Engineer: The target is a CSD domain-containing protein from Pedobacter: MRKGTIIHIDQSVGFGFIQDENEQEITFCLNLNENLSAGDLVEFKIELTAYGLTATNLRLLLHI

The starting minibinder is: SRIRRKLEAGLAEGMAILAKVEAIARTKRQRKDVKTQQRGVRAVRRYLKRREYSDAADELEDLLLIVKYLYEKFKRELIAAGGSPNENQ

Computed backbone of the complex, before any changes:
């Protein structure tokens, strides 16, 4: 599982972007657990999907 | 250890593919993508040095997936920019 911060959410198109500690930007889909916001720290997996490289299995990390 | 040697071999594979990606990178966006993966290479090396093999393996898995994807993507972009044998280019 990789860690990153949500840097953008576009509710109108149903996706967002995560940036990890390597400055890698990864797209994710919003259809599961919609309690995510820009600035949230998340765990995720990178997978190759029909949309390209996509963050899946997002889990919100509790604030530290 | 056997795990460390396996991870080092995987890192060498990822670095070799990344070198091919770098060789065909043309645009600023493509070169930025290469630099991002070079940071990933350094992260794997740092985990290996610290004997954090689970974290090294996770990072390496992502590195290999991404550099293979970028290589195929950049090849397609290069063909499109340099004139495909199919018209329109």
């Amino acid at each position: 599982m990789r860690k990153g911060t949500i840097i953008h959410i576009d509710q109108s198109v149903g996706f967002g972007f995560i940036q990890d500690e390597n400055e890698q930007e990864i797209t994710f889909c919003l259809n599961l657990n919609e309690n995510l916001s820009a600035g949230d720290l998340v765990e995720f997996k990178i997978e190759l999907t029909a949309y390209g490289l996509t963050a899946t299995n997002l889990r919100l990390l509790l604030h530290i | 250890s056997r795990i460390r040697r396996k991870l080092e071999a995987g890192l060498a594979e990822g670095m070799a593919i990344l070198a091919k990606v770098e060789a065909i990178a043309r645009t600023k966006r493509q070169r930025k993508d290469v630099k991002t993966q070079q940071r990933g290479v350094r992260a794997v090396r740092r985990y290996l040095k610290r004997r954090e093999y689970s974290d090294a393996a996770d990072e390496l898995e992502d590195l290999l997936l991404i550099v293979k994807y970028l290589y195929e993507k950049f090849k397609r972009e290069l063909i499109a920019a340099g004139g495909s044998p199919n018209e329109n280019q």

Where do they meet?

Analyst: Binder helices 2 and 3 lie against a site made mostly of strands. The target offers a polar patch, with Arg2, Asn22, Glu23 and Gln24, and a hydrophobic one, with Ile46, Leu48 and Leu53. All structures and binding outcomes here are computed predictions, not measurements. Each step mutates the template, the best design so far, and only improvements are carried forward.

Engineer: On helix 2, Gln37 hydrogen-bonds to target Gln24, while Arg39 rests on target Asn22 and salt-bridges Glu23. What happens to binding with Q37K and R39W?

Analyst: It is predicted to deteriorate sharply, and no reliable pose emerges. Losing the salt bridge and disturbing the hydrogen bond could both contribute.

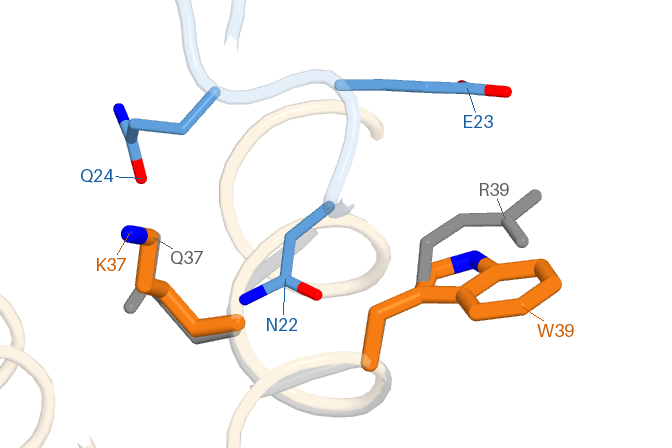
Q37K and R39W overlaid on the template's pose, with old side chains gray, new ones orange, and target Asn22, Glu23 and Gln24 blue. Each close-up shows one of several predicted models, with close polar atoms joined by dashes; the description keeps to bonds found in a majority of the models.

Engineer: On helix 3, Asp58 has no steady partner, while Asp62 touches target Ile46 and salt-bridges Arg2. Would D58V with D62E disrupt binding?

Analyst: Yes, severely, in the prediction, leaving the binder's placement uncertain. Glutamate keeps the charge but may be too long, or the valine may be responsible.

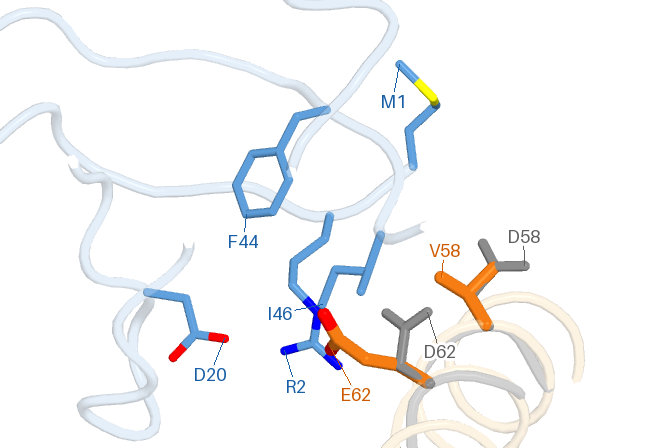
D58V and D62E overlaid on the template's pose, near target Arg2, Phe44 and Ile46.

Engineer: R39Y alone replaces the arginine that pairs with target Glu23. Is binding stronger or weaker?

Analyst: Weaker, as modelled, with no convincing pose. Tyrosine cannot form a salt bridge, which suggests the positive charge matters here.

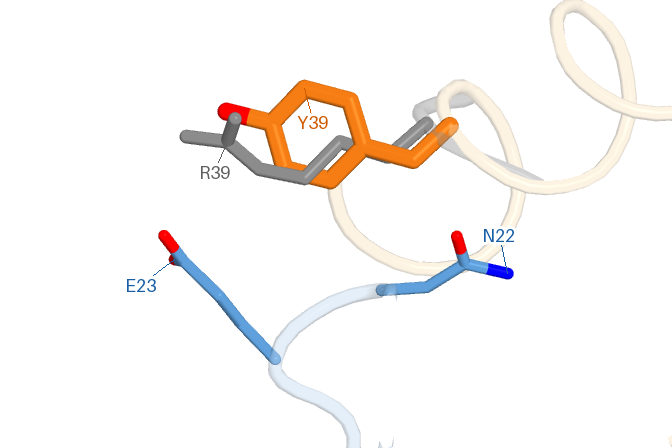
R39Y beside target Asn22 and Glu23.

Engineer: D62W replaces a partner of target Arg2, and I66T changes a residue lying against target Gln24 and Leu53. Would the pair be a step backward?

Analyst: Yes, predicted binding worsens greatly, and the docking is unresolved. Removing a charge pair while shrinking a hydrophobic contact probably weakens the hold on both patches.

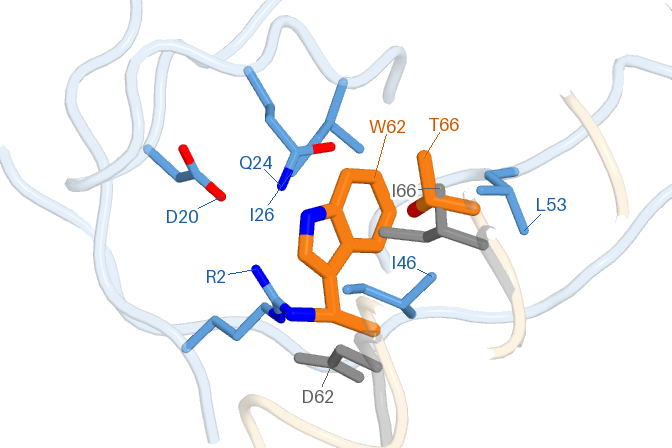
D62W and I66T with target Arg2, Gln24, Ile46 and Leu53.

Engineer: True or false: D58F, at a position without steady target contact, makes a weaker binder.

Analyst: True, it is predicted to be weaker, with no dependable pose. The contacts don't explain this loss.

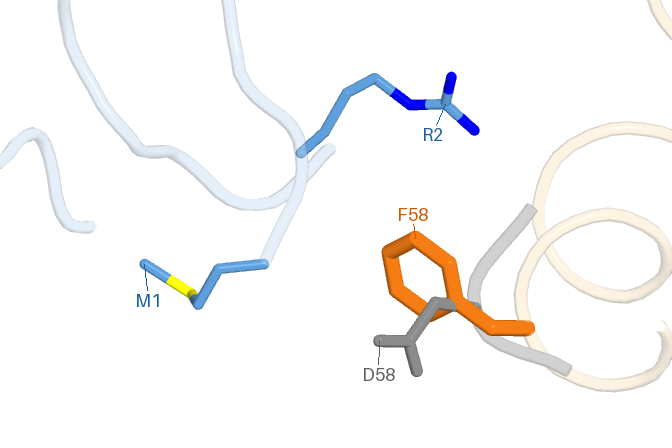
D58F near target Met1 and Arg2.

Engineer: Binder Ala43 grazes target Asn22, and Asp62 pairs with target Arg2. What happens with A43Y and D62K?

Analyst: Computed binding deteriorates badly, and no clear arrangement appears. Lysine likely repels Arg2, though the bulky tyrosine could also interfere.

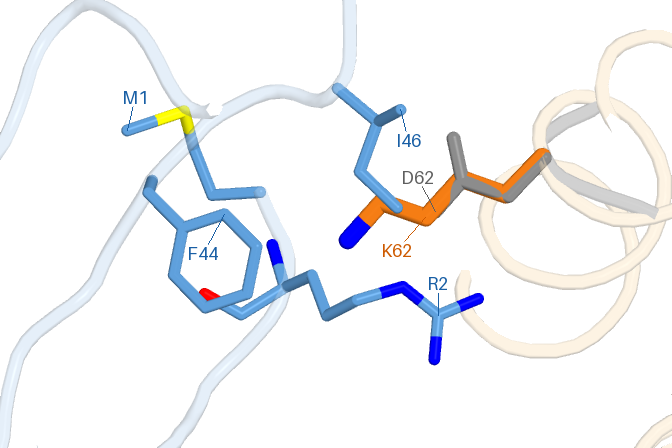
D62K overlaid on the template's pose, near target Arg2, Phe44 and Ile46.

Engineer: Would D58F disrupt binding alongside E61D, which shortens the binder side chain salt-bridged to target Lys45?

Analyst: Yes, binding is expected to suffer, and the pose is uncertain. D58F already does this alone, so the step says little about Glu61.

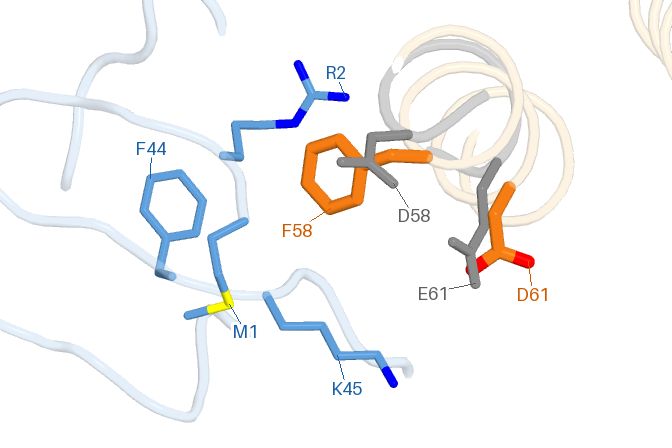
D58F and E61D with target Met1, Arg2, Phe44 and Lys45.

Engineer: Binder Tyr47 brushes target Glu21, while Glu59 salt-bridges target Arg2 and hydrogen-bonds to Asn22. Pick the word for Y47S with E59Q: stronger or weaker?

Analyst: Neither; predicted binding is about equal, so the template stays. Ser47 has no lasting contact, and Gln59 only skims target Arg2 and Glu21. This salt bridge appears dispensable, perhaps because binder Asp62 is still available to Arg2.

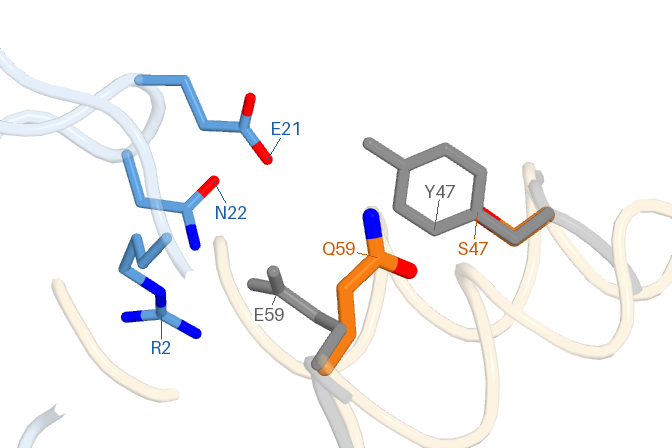
Y47S and E59Q with target Arg2, Glu21 and Asn22.

Engineer: Binder Leu65 sits against target Ile46, Glu47 and Leu53, and Tyr69 covers target Leu48 and Leu53. Would L65I with Y69D set the binder back?

Analyst: Yes, modelled binding is far worse, without a settled pose. Putting a charge against two leucines is a plausible cause, although isoleucine's different branching may also fit poorly.

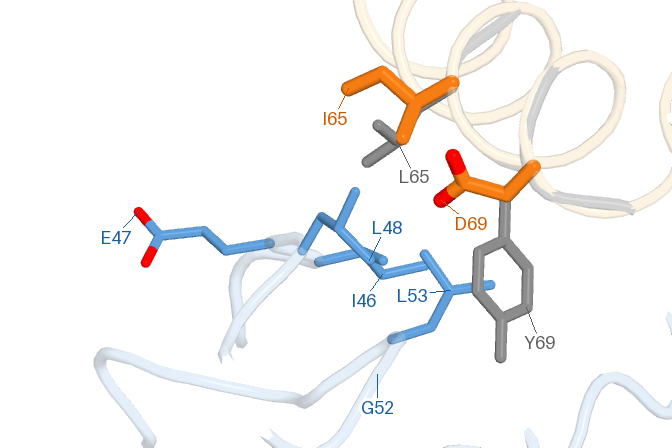
L65I and Y69D overlaid on the template's pose, by target Ile46, Leu48 and Leu53.

Engineer: True or false: D58W, replacing the aspartate that lacks a steady partner, weakens binding.

Analyst: True, according to the prediction, and the placement is doubtful. Phenylalanine fares similarly, so perhaps a small acidic residue suits the surroundings of target Arg2 and Lys45 better than a hydrophobic one.

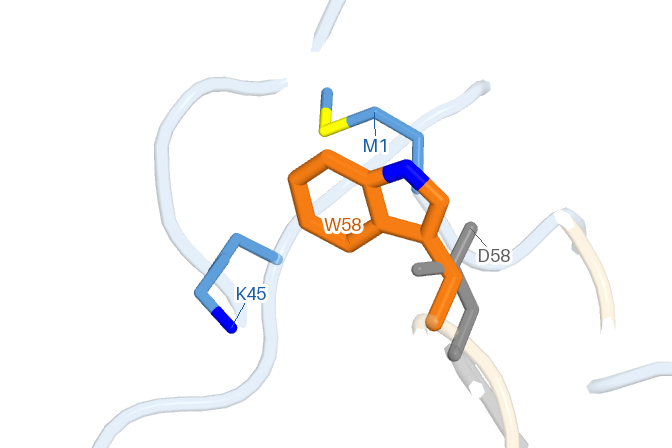
D58W near target Met1 and Lys45.

Engineer: Leu70, on helix 3, makes no consistent target contact. What happens when the binder carries L70F?

Analyst: Binding is predicted to improve, and this becomes the template. Phe70 lightly touches target Gln24. The larger ring may fill space at the interface's edge that leucine cannot reach.

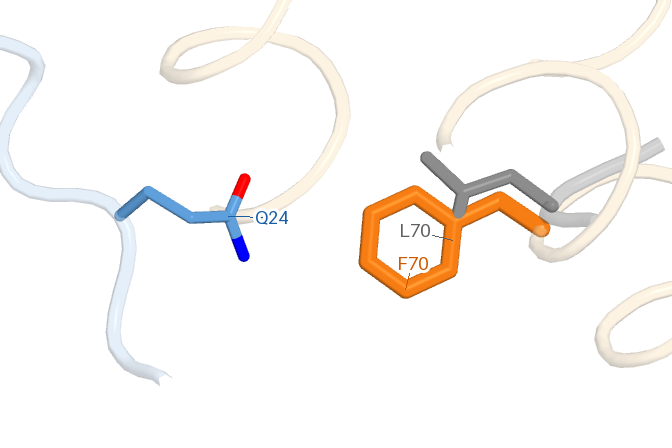
L70F beside target Gln24.

Engineer: In this template, Asp62 still pairs with target Arg2, and Tyr69 lies over target Leu48, Gly52 and Leu53. Would D62N with Y69G disrupt binding?

Analyst: Yes, the predicted loss is large, with no trustworthy pose. Asparagine removes the charge, while glycine removes the ring and may loosen the helix. Their effects can't be separated.

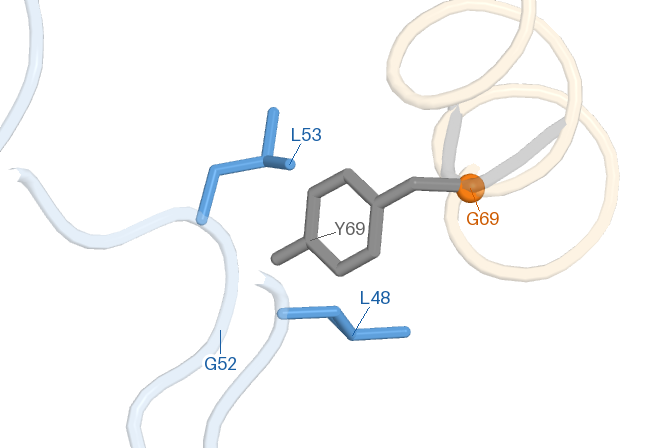
Y69G overlaid on the template's pose, by target Leu48, Gly52 and Leu53.

Engineer: E59Y replaces a partner of target Arg2 and Asn22, and L65S changes the leucine against target Ile46 and Leu53. Stronger or weaker?

Analyst: Much weaker, as computed, and the complex is poorly defined. Serine probably leaves the hydrophobic patch underfilled, and tyrosine may crowd the polar one.

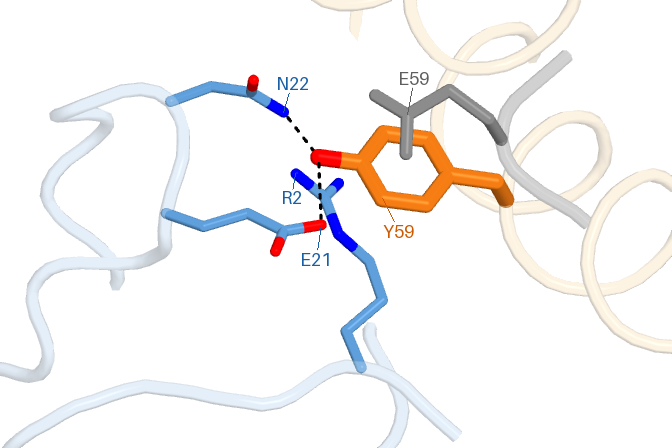
E59Y with target Arg2, Glu21 and Asn22.

Engineer: Val44, on helix 2, has no regular contact with the target. Would V44I be a step backward?

Analyst: Yes, predicted binding worsens. Ile44 makes no steady contact either, so the interface offers no explanation. The extra bulk might disturb the binder's own packing.

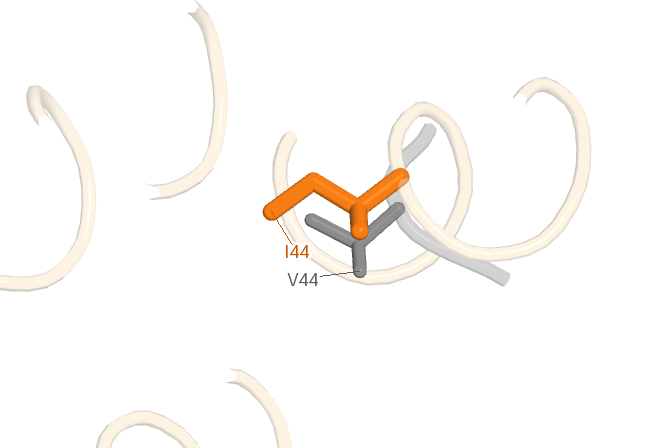
V44I, with no target residue close enough to draw.

Engineer: Binder Ile66 rests on target Leu53. True or false: I66Y makes a weaker binder.

Analyst: True, it is modelled as weaker, with no secure pose. Tyrosine may be too large or too polar for the space beside Leu53.

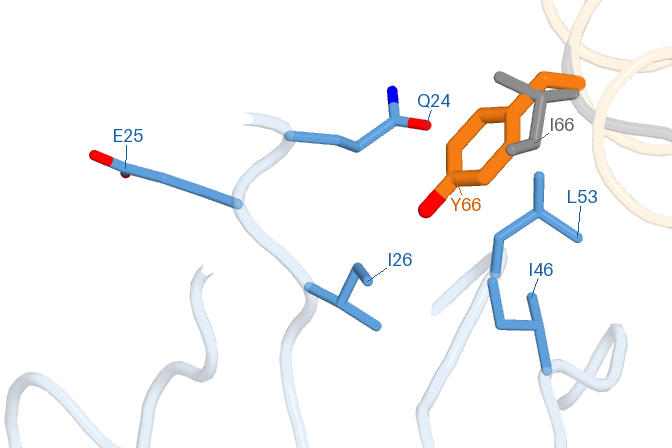
I66Y among target Gln24, Ile26, Ile46 and Leu53.

Engineer: Binder Thr36 leans on target Gln24, and Asp62 holds target Arg2. What happens with T36N and D62Y?

Analyst: Binding is expected to deteriorate steeply, and the docking is unclear. The lost charge pair likely contributes, while asparagine's share is unknown.

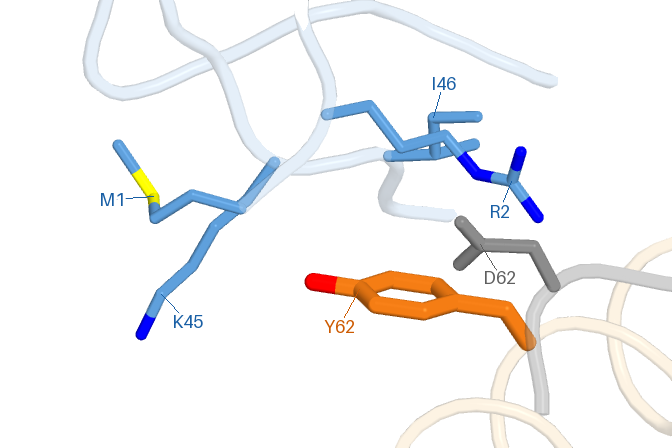
D62Y with target Met1, Arg2, Lys45 and Ile46.

Engineer: Would E59K, replacing the glutamate bonded to target Arg2 and Asn22, disrupt binding?

Analyst: Yes, predicted binding falls drastically, with no reliable placement. Neutral glutamine is tolerated alongside Y47S, so repulsion from Arg2 seems a better explanation than simply losing the salt bridge.

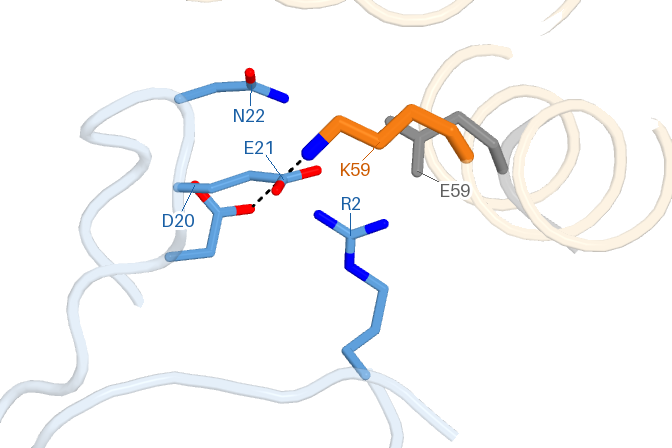
E59K with target Arg2, Asp20, Glu21 and Asn22.

Engineer: D62W by itself replaces the aspartate paired with target Arg2. Stronger or weaker?

Analyst: Weaker, in the prediction. Trp62 settles against target Met1 and Arg2, but the salt bridge is gone. The added packing apparently cannot make up for the charge.

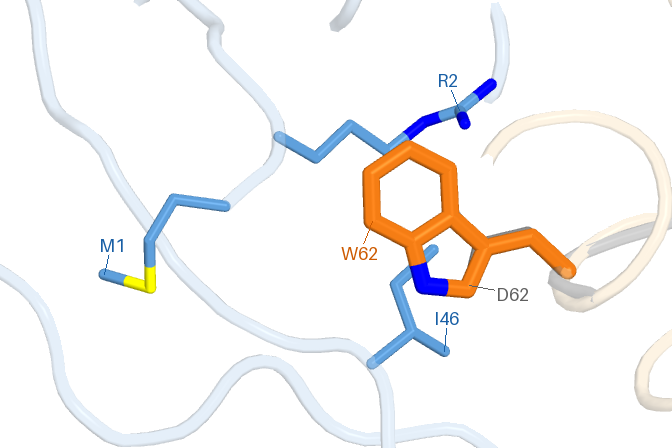
D62W beside target Met1, Arg2 and Ile46.

Engineer: Binder Thr36 contacts target Gln24, while Lys68, on helix 3, has no steady partner. Would T36A with K68D be a step backward?

Analyst: No, it is a large predicted step forward, and it becomes the template. Ala36 still meets target Gln24, and Asp68 has no steady contact. Binder Asp33 gains a hydrogen bond to Gln24, and Phe70 now rests fully against that same residue. Alanine may let the helices settle closer, and Asp68 may improve the overall electrostatics, but neither mutation can be credited alone.

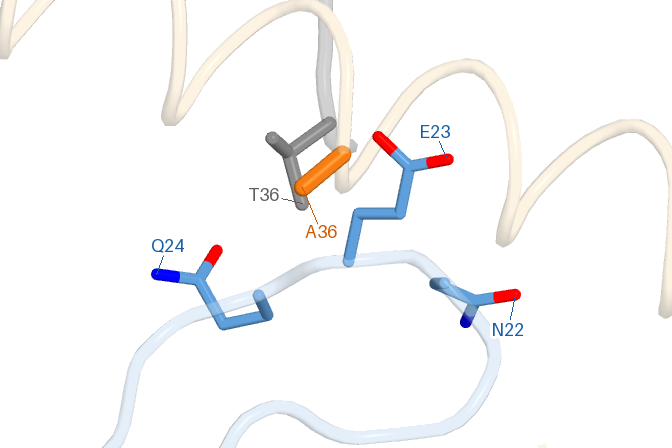
T36A with target Asn22, Glu23 and Gln24.

Engineer: Which design is best overall?

Analyst: The one carrying T36A, K68D and L70F, which has a confidently modelled interface and far better predicted binding than the start: SRIRRKLEAGLAEGMAILAKVEAIARTKRQRKDVKAQQRGVRAVRRYLKRREYSDAADELEDLLLIVDYFYEKFKRELIAAGGSPNENQ

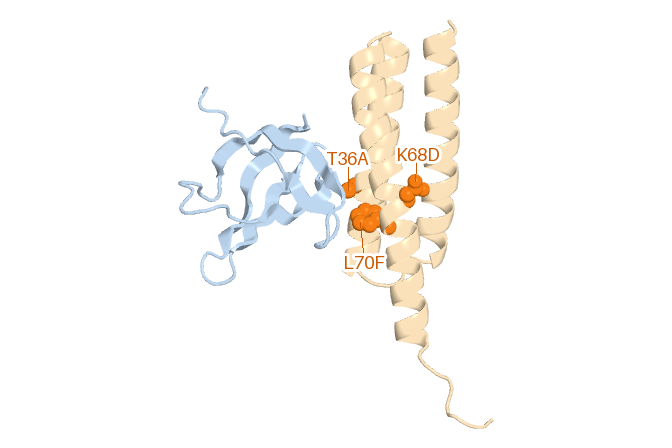
The final complex, with the target pale blue, the binder pale orange, and side chains that differ from the start as orange spheres.

Engineer: What does this target want from a binder?

Analyst: At the polar patch, the predictions favor complementary charges. Binder Asp62 faces target Arg2, joined by Glu59, where glutamine also seems acceptable. Binder Arg39 pairs with target Glu23, and Lys32 with target Glu25, though no step tests that last pair. Target Gln24 takes hydrogen bonds from binder Asp33 and Gln37, with the small Ala36 and aromatic Phe70 against it.

At the hydrophobic patch, they favor aliphatic binder residues, Leu65 and Ile66, on target Ile46 and Leu53, and the Tyr69 ring over target Leu48, Gly52 and Leu53.

They disfavor positive charge facing target Arg2, aromatic replacements at binder positions 39, 58, 62 and 66, and isoleucine at 44. Small or charged replacements over the hydrophobic patch also look costly, although that evidence comes only from paired mutations.